# Shaping a minibinder against a Methanosarcina DUF523 protein

Arginine-rich loops are awkward to bind: their side chains are flexible and well solvated, and any backbone buried beside them needs new hydrogen-bond partners. This site on a DUF523 domain-containing protein from Methanosarcina set such a loop beside helical surfaces and a glycine- and proline-containing stretch. All structures and outcomes came from computational prediction, with nothing measured in a laboratory.

Target sequence: MKKLETYKSPTSPDSFASPENPITPENPAVPRKYTLPEKPETDDSPKEILVLGHCLLNPLARLKGAKPATPVNPKGANIIQLPCPESMYLGMRRREITKDQLDHPSYRRFCRKIFTPLADMLEDLAANGIKLRIIGVPKSPSCGVYITSVGGEPGKSKEFHHNHTPGPGVFMEEIIKELEGRGVEFEIEDAGR

Starting binder: MTVEEIFKKYNTADEIFKFFKEYVKKGDKSYQLFYKYASKYLSDEETQKLYTKAQRYIRRLDQ

This is the structural model for those sequences.
């Protein structure tokens, strides 16, 4: 992770190893654990970007009580992290929710709105030869690709027993529609079992 | 007042949420209809606001 030039202090330039202004040892810049030991300077194979469902990298955004997604190992990967539409729309203090409870025009418009800037960027990357692979969160009502959650009714969570059904979540449906409508090629899958 | 009558009479999340809470407190299962009517009758901004308020309220009761 690069440290954006956020303005914190007029001290010396941000350097991972600045002796005058020591930073926490796990500064994400160039720690030895994140330096690839093999950097093929002449690798001409097409570069790939993993477009990850949000909570594959930030499990703290998952709804309380949801089982953790299978971790994606991002080591050495080029990553774009999707926003979490449920957190942005409903916040962290939301209850359990299913696709059929989120499947309404207002939420779908919200999903399209938050994706549009990423869609612009992904379109440009693809036009410049970057391969795109979208990785969803299986069983998620918004971010599943092959399997999603259904069967909830609005109300107390104890009264809902959700099921799983084939097909994408709401956000993933809007993502797929947008990229296909732009003619952007991509691979798509759910995070590993 | 039915849930649909509420949405026809009031047009802000704050007003409608007061009725939502009353339905929940009375155990009236029709409170579930508030979710179905919000997107139909309210702006996107008010729909999101009502959903958020309702989700927070119900979650608190589940605790």
């Amino acid at each position: 992770m690069k440290k954006l030039e956020t303005y914190k202090s007029p001290t010396s330039p941000d350097s991972f190893a600045s002796p005058e202004n020591p930073i926490t040892p796990e500064n994400p810049a160039v720690p030895r654990k994140y330096t690839l030991p093999e950097k093929p300077e002449t690798d001409d194979s097409p570069k790939e970007i993993l477009v990850l469902g949000h909570c594959l990298l930030n499990p703290l955004a998952r709804l309380k009580g949801a089982k953790p997604a299978t971790p994606v190992n991002p080591k050495g990967a080029n990553i774009i992290q999707l926003p979490c539409p449920e957190s942005m729309y409903l916040g962290m203090r939301r209850r359990e929710i299913t696709k059929d409870q989120l499947d309404h025009p207002s939420y779908r418009r919200f999903c399209r709105k938050i994706f549009t800037p990423l869609a612009d960027m992904l379109e440009d990357l693809a036009a410049n030869g970057i391969k795109l692979r979208i990785i969803g969160v299986p069983k998620s009502p918004s971010c599943g690709v092959y399997i999603t959650s259904v069967g909830g009714e609005p109300g107390k969570s104890k009264e809902f027993h959700h099921n799983h059904t084939p097909g994408p979540g709401v956000f993933m449906e809007e993502i797929i529609k947008e990229l296909e409508g732009r003619g952007v090629e991509f691979e798509i899958e759910d995070a590993g079992r | 007042m039915t849930v649909e009558e509420i949405f026809k009479k009031y047009n802000t999340a704050d007003e409608i949420f007061k009725f939502f809470k009353e339905y929940v407190k009375k155990g009236d299962k029709s409170y579930q209809l508030f979710y179905k009517y919000a997107s139909k009758y309210l702006s996107d901004e008010e729909t999101q606001k009502l959903y958020t308020k309702a989700q927070r309220y119900i979650r608190r009761l589940d605790q």

Below, residues numbered up to 63 belong to the binder, and those from Lys64 onward to the target. Each mutant was built on and compared with the current lead, initially the starting binder. Mutations carried forward only when a mutant took the lead.

## 1. Positions 51 and 59

The first mutant changed tyrosine 51 to serine and arginine 59 to leucine. Tyr51 had rested against Tyr89, Leu90 and His104, while Arg59 touched Lys64 and Arg95 and hydrogen-bonded to Arg94's backbone. The pair was predicted to be tolerated. Ser51 only grazed the target, but Leu59 met Arg93 and Arg94, perhaps compensating.

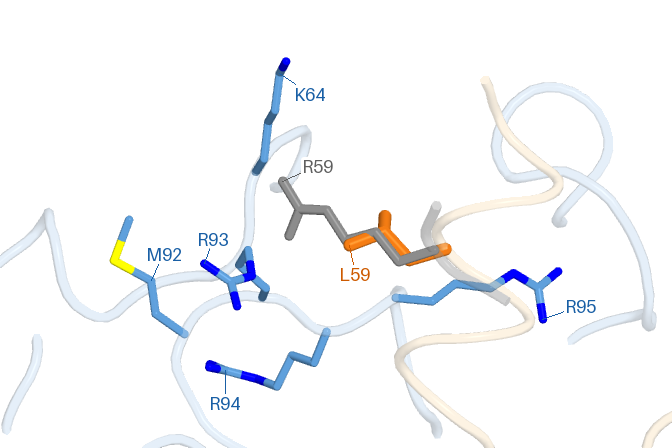
Arginine 59 to leucine near Arg93 and Arg94, with the old side chain gray, the new orange and target residues blue. These views use one predicted model apiece and draw its polar contacts as dashes; only those that persist from model to model count as bonds in the text.

## 2. Positions 32, 56 and 58

Glutamine 32 to asparagine, arginine 56 to tyrosine and isoleucine 58 to leucine altered residues touching Pro154, Arg93 and Arg95, respectively. This mutant came out ahead in the prediction and became the current lead. Those contacts persisted, Tyr56 hydrogen-bonded to Leu90's backbone, and Lys29 paired with Glu153. Relieving repulsion near Arg93 may have contributed in this background.

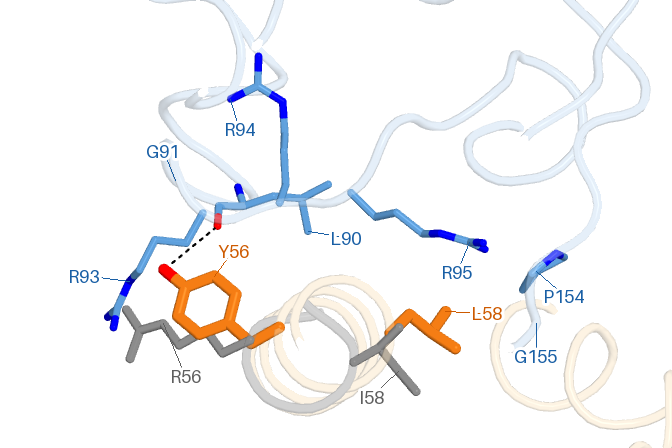
Arginine 56 to tyrosine and isoleucine 58 to leucine, beside Leu90, Arg93 and Arg95.

## 3. Positions 36, 39 and 56

Lysine 36 to asparagine accompanied serine 39 to threonine and tyrosine 56 to aspartate. Lys36 had lacked a steady partner, Ser39 had contacted Pro105 and Ser106, and Tyr56 had engaged Leu90 and Arg93. The modelled interaction got weaker. Asp56 formed a salt bridge with Arg93, but losing hydrogen bonds to the Leu90 and Ser106 backbones possibly outweighed it.

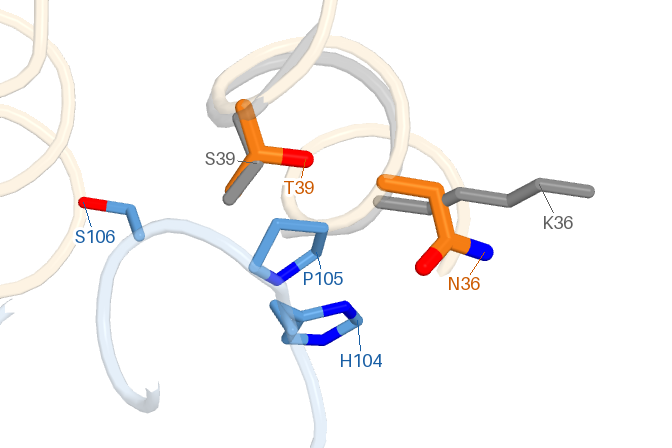
Serine 39 to threonine and lysine 36 to asparagine, near His104 and Pro105.

## 4. Positions 31, 44 and 58

This mutant combined tyrosine 31 to glutamine, aspartate 44 to glycine and leucine 58 to threonine. Tyr31 had hydrogen-bonded to Pro154 and Gly155, Asp44 had held Ser106 and Arg109, and Leu58 had touched Arg95. It was predicted to bind far worse. No reliable placement emerged, plausibly because several separate anchors changed together.

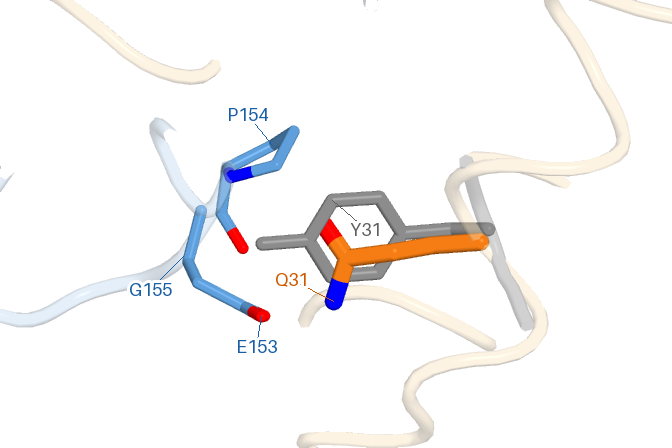
Tyrosine 31 to glutamine, overlaid on the earlier pose near Pro154 and Gly155.

## 5. Positions 36 and 51

Lysine 36 to isoleucine was paired with tyrosine 51 to phenylalanine. Only the tyrosine had steady partners, Tyr89 and His104. The mutant fell far behind in the prediction and could not be placed confidently. The earlier contacts did not explain so large a loss.

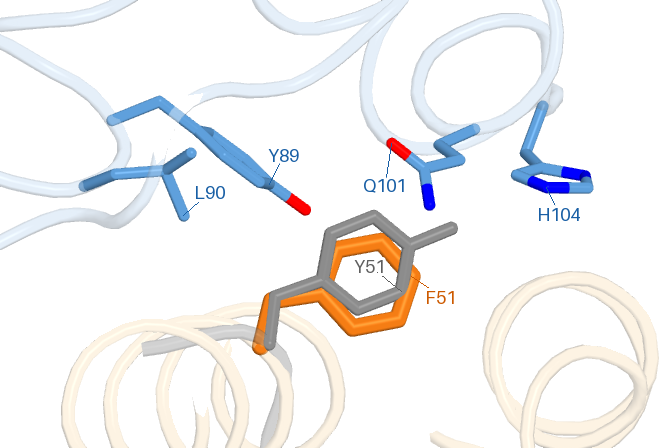
Tyrosine 51 to phenylalanine, superimposed on the earlier pose beside Tyr89 and His104.

## 6. Positions 44 and 51

Aspartate 44 to lysine replaced the partner of Ser106 and Arg109, and tyrosine 51 to tryptophan enlarged the ring against Tyr89 and His104. The result was a much poorer predicted binder, with no dependable pose. Repulsion from Arg109 was one likely cause, and crowding by tryptophan another possibility.

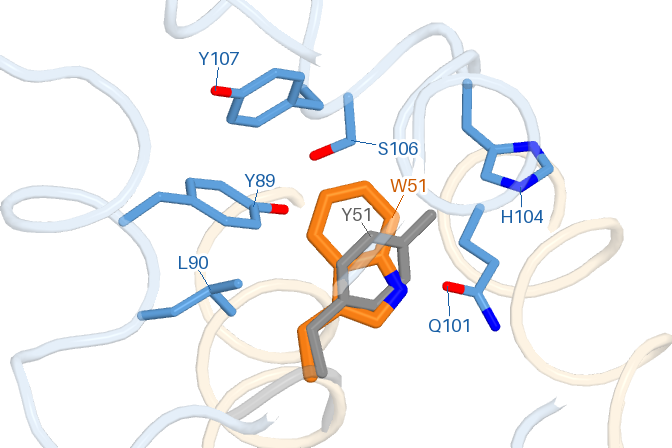
Tyrosine 51 to tryptophan, laid onto the earlier pose near Tyr89 and His104.

## 7. Positions 48, 59 and 61

Glutamine 48 to valine joined arginine 59 to aspartate and leucine 61 to glutamate. Gln48 had hydrogen-bonded to Tyr89's backbone and Arg59 to those of Lys64 and Arg94, while Leu61 had no regular contact. The combination was predicted to be severely damaging. Its placement was uncertain, perhaps because shorter side chains could not supply those bonds.

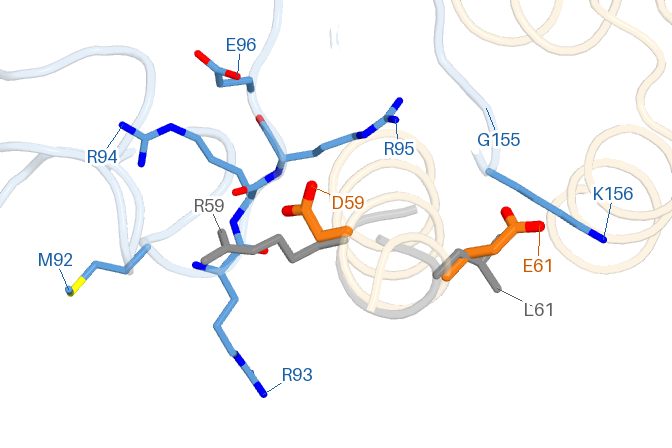
Arginine 59 to aspartate and leucine 61 to glutamate, overlaid on the earlier pose near Arg94 and Arg95.

## 8. Positions 48 and 56

Glutamine 48 to arginine and tyrosine 56 to arginine replaced residues hydrogen-bonded to the backbones of Tyr89 and Leu90, respectively. Predicted binding stayed about level. Arg48 reached the backbones of both Met88 and Tyr89, which may have balanced Arg56 merely brushing Arg93.

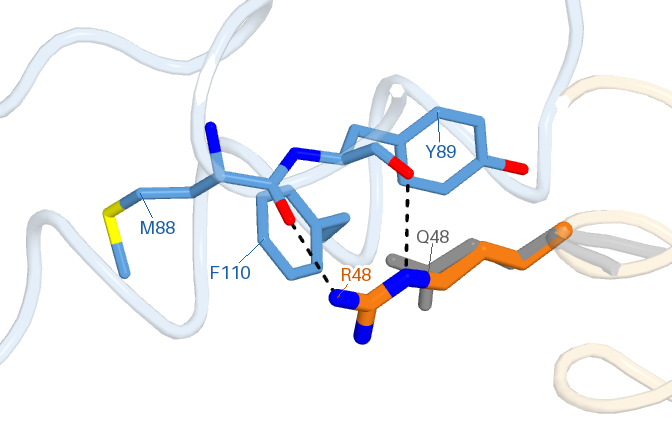
Glutamine 48 to arginine, with Met88, Tyr89 and Phe110.

## 9. Positions 35 and 47

Tyrosine 35 to phenylalanine came with threonine 47 to tyrosine. Tyr35 had skimmed Gln101 and His104, and Thr47 had leaned on Ser106. The modelled interaction became much weaker. Tyr47 hydrogen-bonded to His104, but Ser39 and Asp44 both lost their bonds to Ser106, suggesting that the ring disturbed its neighbours.

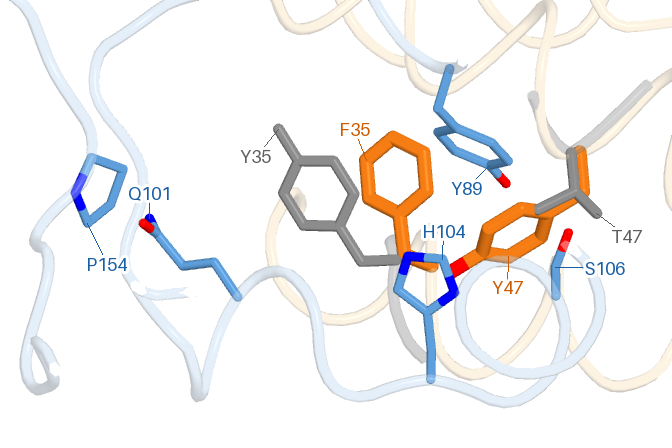
Threonine 47 to tyrosine and tyrosine 35 to phenylalanine, around Gln101, His104 and Ser106.

## 10. Positions 36, 44 and 58

The mutations were lysine 36 to asparagine, aspartate 44 to glycine and leucine 58 to isoleucine. Lys36 had been unengaged, whereas Asp44 met Ser106 and Arg109, and Leu58 met Arg95. The mutant came out far behind in the prediction, without a convincing pose. Glycine removed the charge facing Arg109 and may also have loosened the helix.

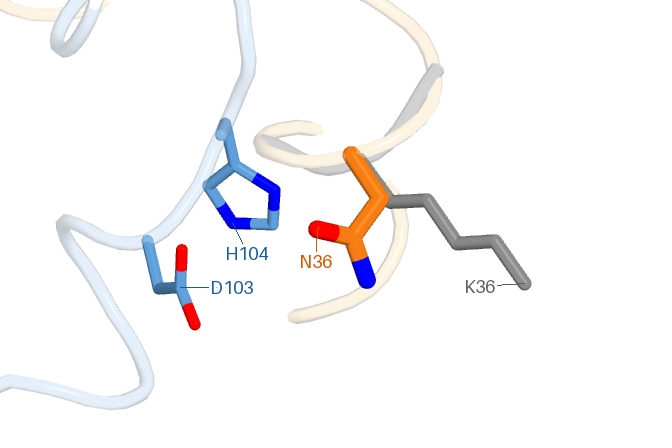
Lysine 36 to asparagine, superimposed on the earlier pose near Asp103 and His104.

## 11. Positions 24 and 29

Valine 24 to alanine altered a residue outside the interface, and lysine 29 to arginine altered Glu153's salt-bridge partner. Predicted binding was essentially unchanged. Arg29 lay against Pro154 instead, so the salt bridge appeared replaceable.

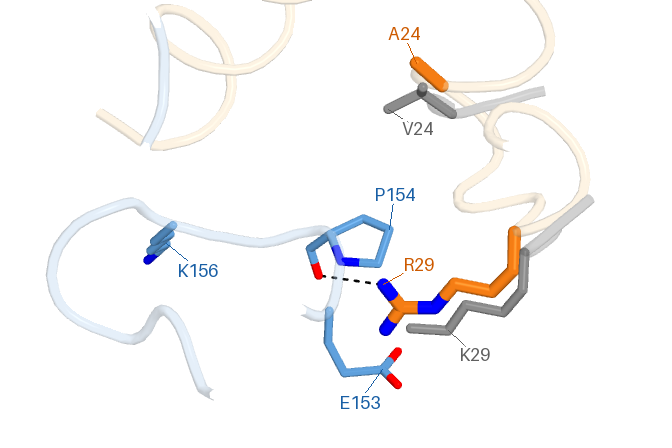
Lysine 29 to arginine and valine 24 to alanine, with Glu153 and Pro154.

## 12. Positions 32 and 59

Asparagine 32 to glutamine was combined with arginine 59 to tyrosine. Asn32 had touched Pro154, and Arg59 had bonded to the Lys64 and Arg94 backbones. Predicted to bind better, this mutant became the current lead. Tyr59 lay along Arg93 and Arg94, while Gln32 and Tyr51 gained hydrogen bonds to the backbones of Gly152 and Gln101, respectively. Aromatic rings pair well with arginine, which may explain part of the gain.

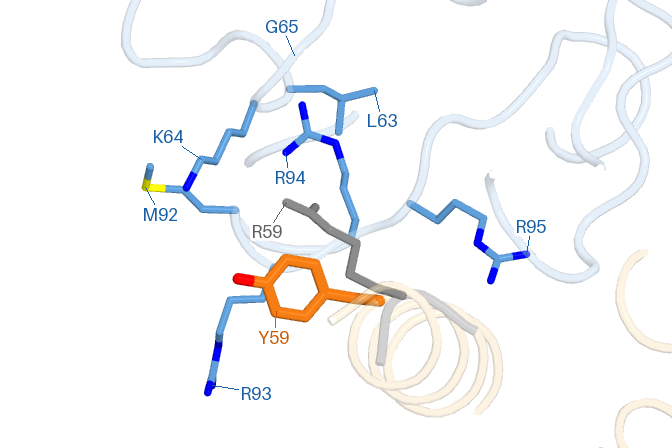
Arginine 59 to tyrosine, beside Lys64, Arg93 and Arg94.

## 13. Positions 36 and 55

Lysine 36 to histidine accompanied glutamine 55 to valine. Lys36 had grazed His104, while Gln55 nestled among Leu90, Arg94 and Ile97 and hydrogen-bonded to Arg95's backbone. The pair was predicted to be highly damaging, leaving no trustworthy pose. Short, nonpolar valine probably could not reproduce glutamine's reach or bonding.

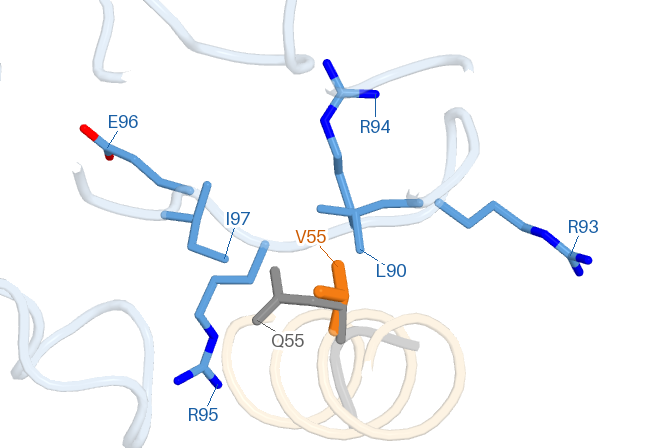
Glutamine 55 to valine, laid onto the earlier pose near Leu90, Arg95 and Ile97.

## 14. Positions 36 and 39

Lysine 36 to serine and serine 39 to isoleucine changed, respectively, a light contact with His104 and a bond to Ser106's backbone. This was a far poorer predicted binder. Ile39 touched His104 without making that bond, and Tyr51 lost Leu90 and Gln101, suggesting that added bulk shifted the interface.

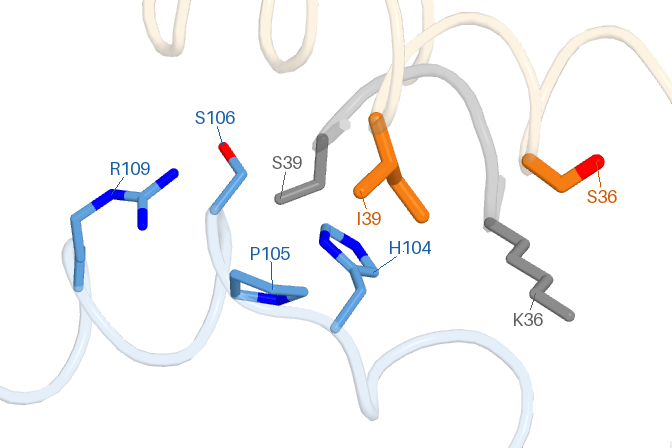
Serine 39 to isoleucine and lysine 36 to serine, near His104 and Ser106.

## 15. Positions 55 and 61

Glutamine 55 to methionine replaced the amide bonded to Arg95's backbone, while leucine 61 to isoleucine changed an unengaged residue. The mutant was predicted to bind worse. Met55 retained the packing and made a backbone-to-backbone bond with Arg95, but Ser39 lost its bond to Ser106. Packing apparently did not substitute fully for the amide, although the mutations were not separated.

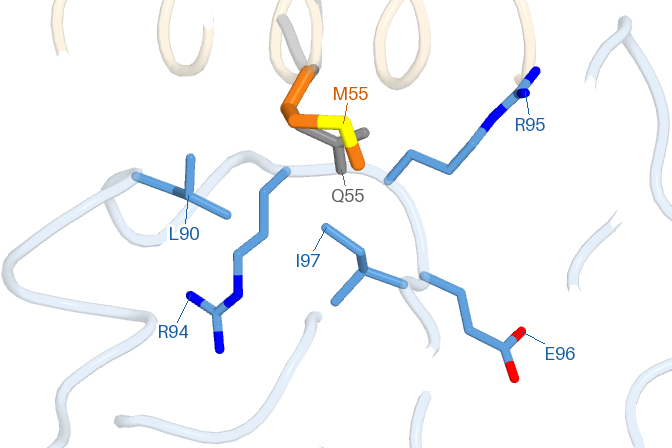
Glutamine 55 to methionine, among Leu90, Arg94, Arg95 and Ile97.

## 16. Positions 51 and 56

Tyrosine 51 to leucine was paired with tyrosine 56 to arginine. Tyr51 had contacted Tyr89, Leu90 and Gln101, and Tyr56 had hydrogen-bonded to Arg93. The modelled interaction got stronger, making this the current lead. Leu51 only brushed Tyr89, Leu90 and His104, Arg56 rested on Arg93, and Asp44 lost its hydrogen bond to Ser106. These contacts did not account for the improvement.

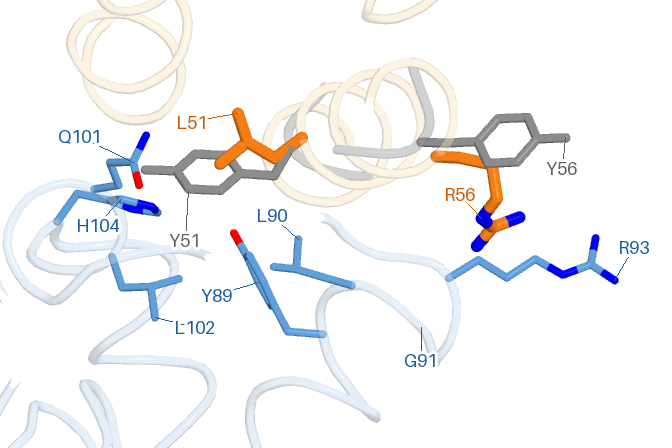
Tyrosine 51 to leucine and tyrosine 56 to arginine, with Tyr89, Leu90 and Arg93.

## 17. Positions 29 and 39

Lysine 29 to alanine came with serine 39 to threonine. Lys29 had paired with Glu153, and Ser39 had contacted His104 and Ser106's backbone. The mutant came out behind in the prediction. Thr39 kept both contacts and added Pro105, whereas Ala29 had no steady partner. Either that lost contact or threonine's branching could have been responsible.

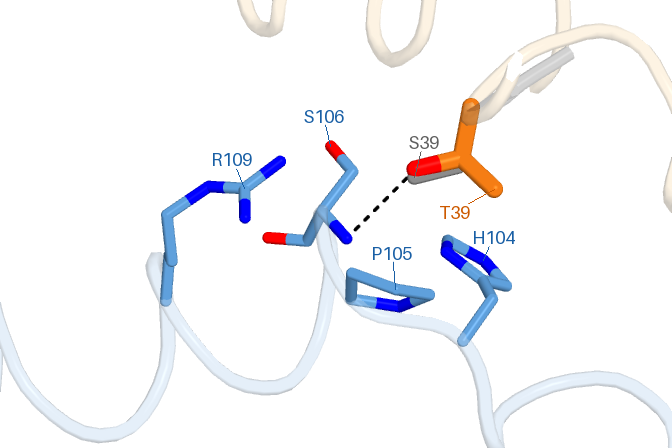
Serine 39 to threonine, beside His104, Pro105 and Ser106.

## What the predictions favored

Mutant 16 was the best overall, and a far better predicted binder than the start. Its net mutations were tyrosine 51 to leucine, isoleucine 58 to leucine and arginine 59 to tyrosine, since positions 32 and 56 had reverted.

Final binder: MTVEEIFKKYNTADEIFKFFKEYVKKGDKSYQLFYKYASKYLSDEETQKLLTKAQRYLYRLDQ

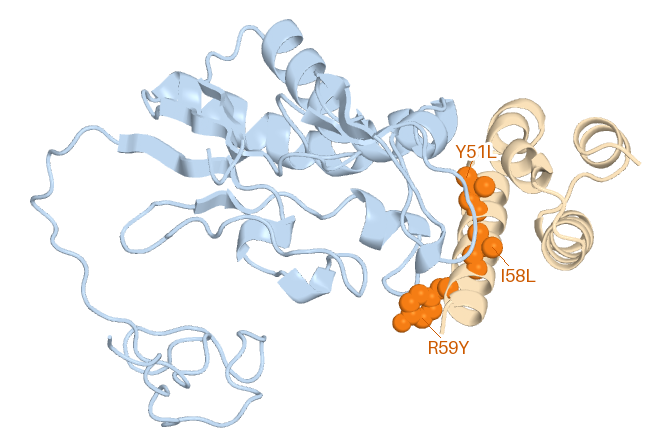
The final complex, with the target pale blue, the binder pale orange and side chains differing from the start as orange spheres.

The predictions favored polar side chains that reached the target's backbone: Tyr31 at Pro154 and Gly155, a small Ser39 at Ser106, Gln48 and Thr52 at Tyr89, and Gln55 at Arg95. Complementary charges accompanied them, with Asp44 facing Arg109, Asp62 facing Arg95 and Lys29 facing Glu153. Leucine at 58 and an aromatic ring at 59 suited the arginine loop, while positions 51 and 56 accepted different chemistries depending on context.

Because mutations always came in groups, individual blame remained an inference. Every mutant that replaced Lys36 fell behind, despite that residue's sparse contacts. The predictions also argued against removing the acid at 44 or the amide at 55, placing an acid at 59, branching the side chain at 39, and putting a bulky ring at 47.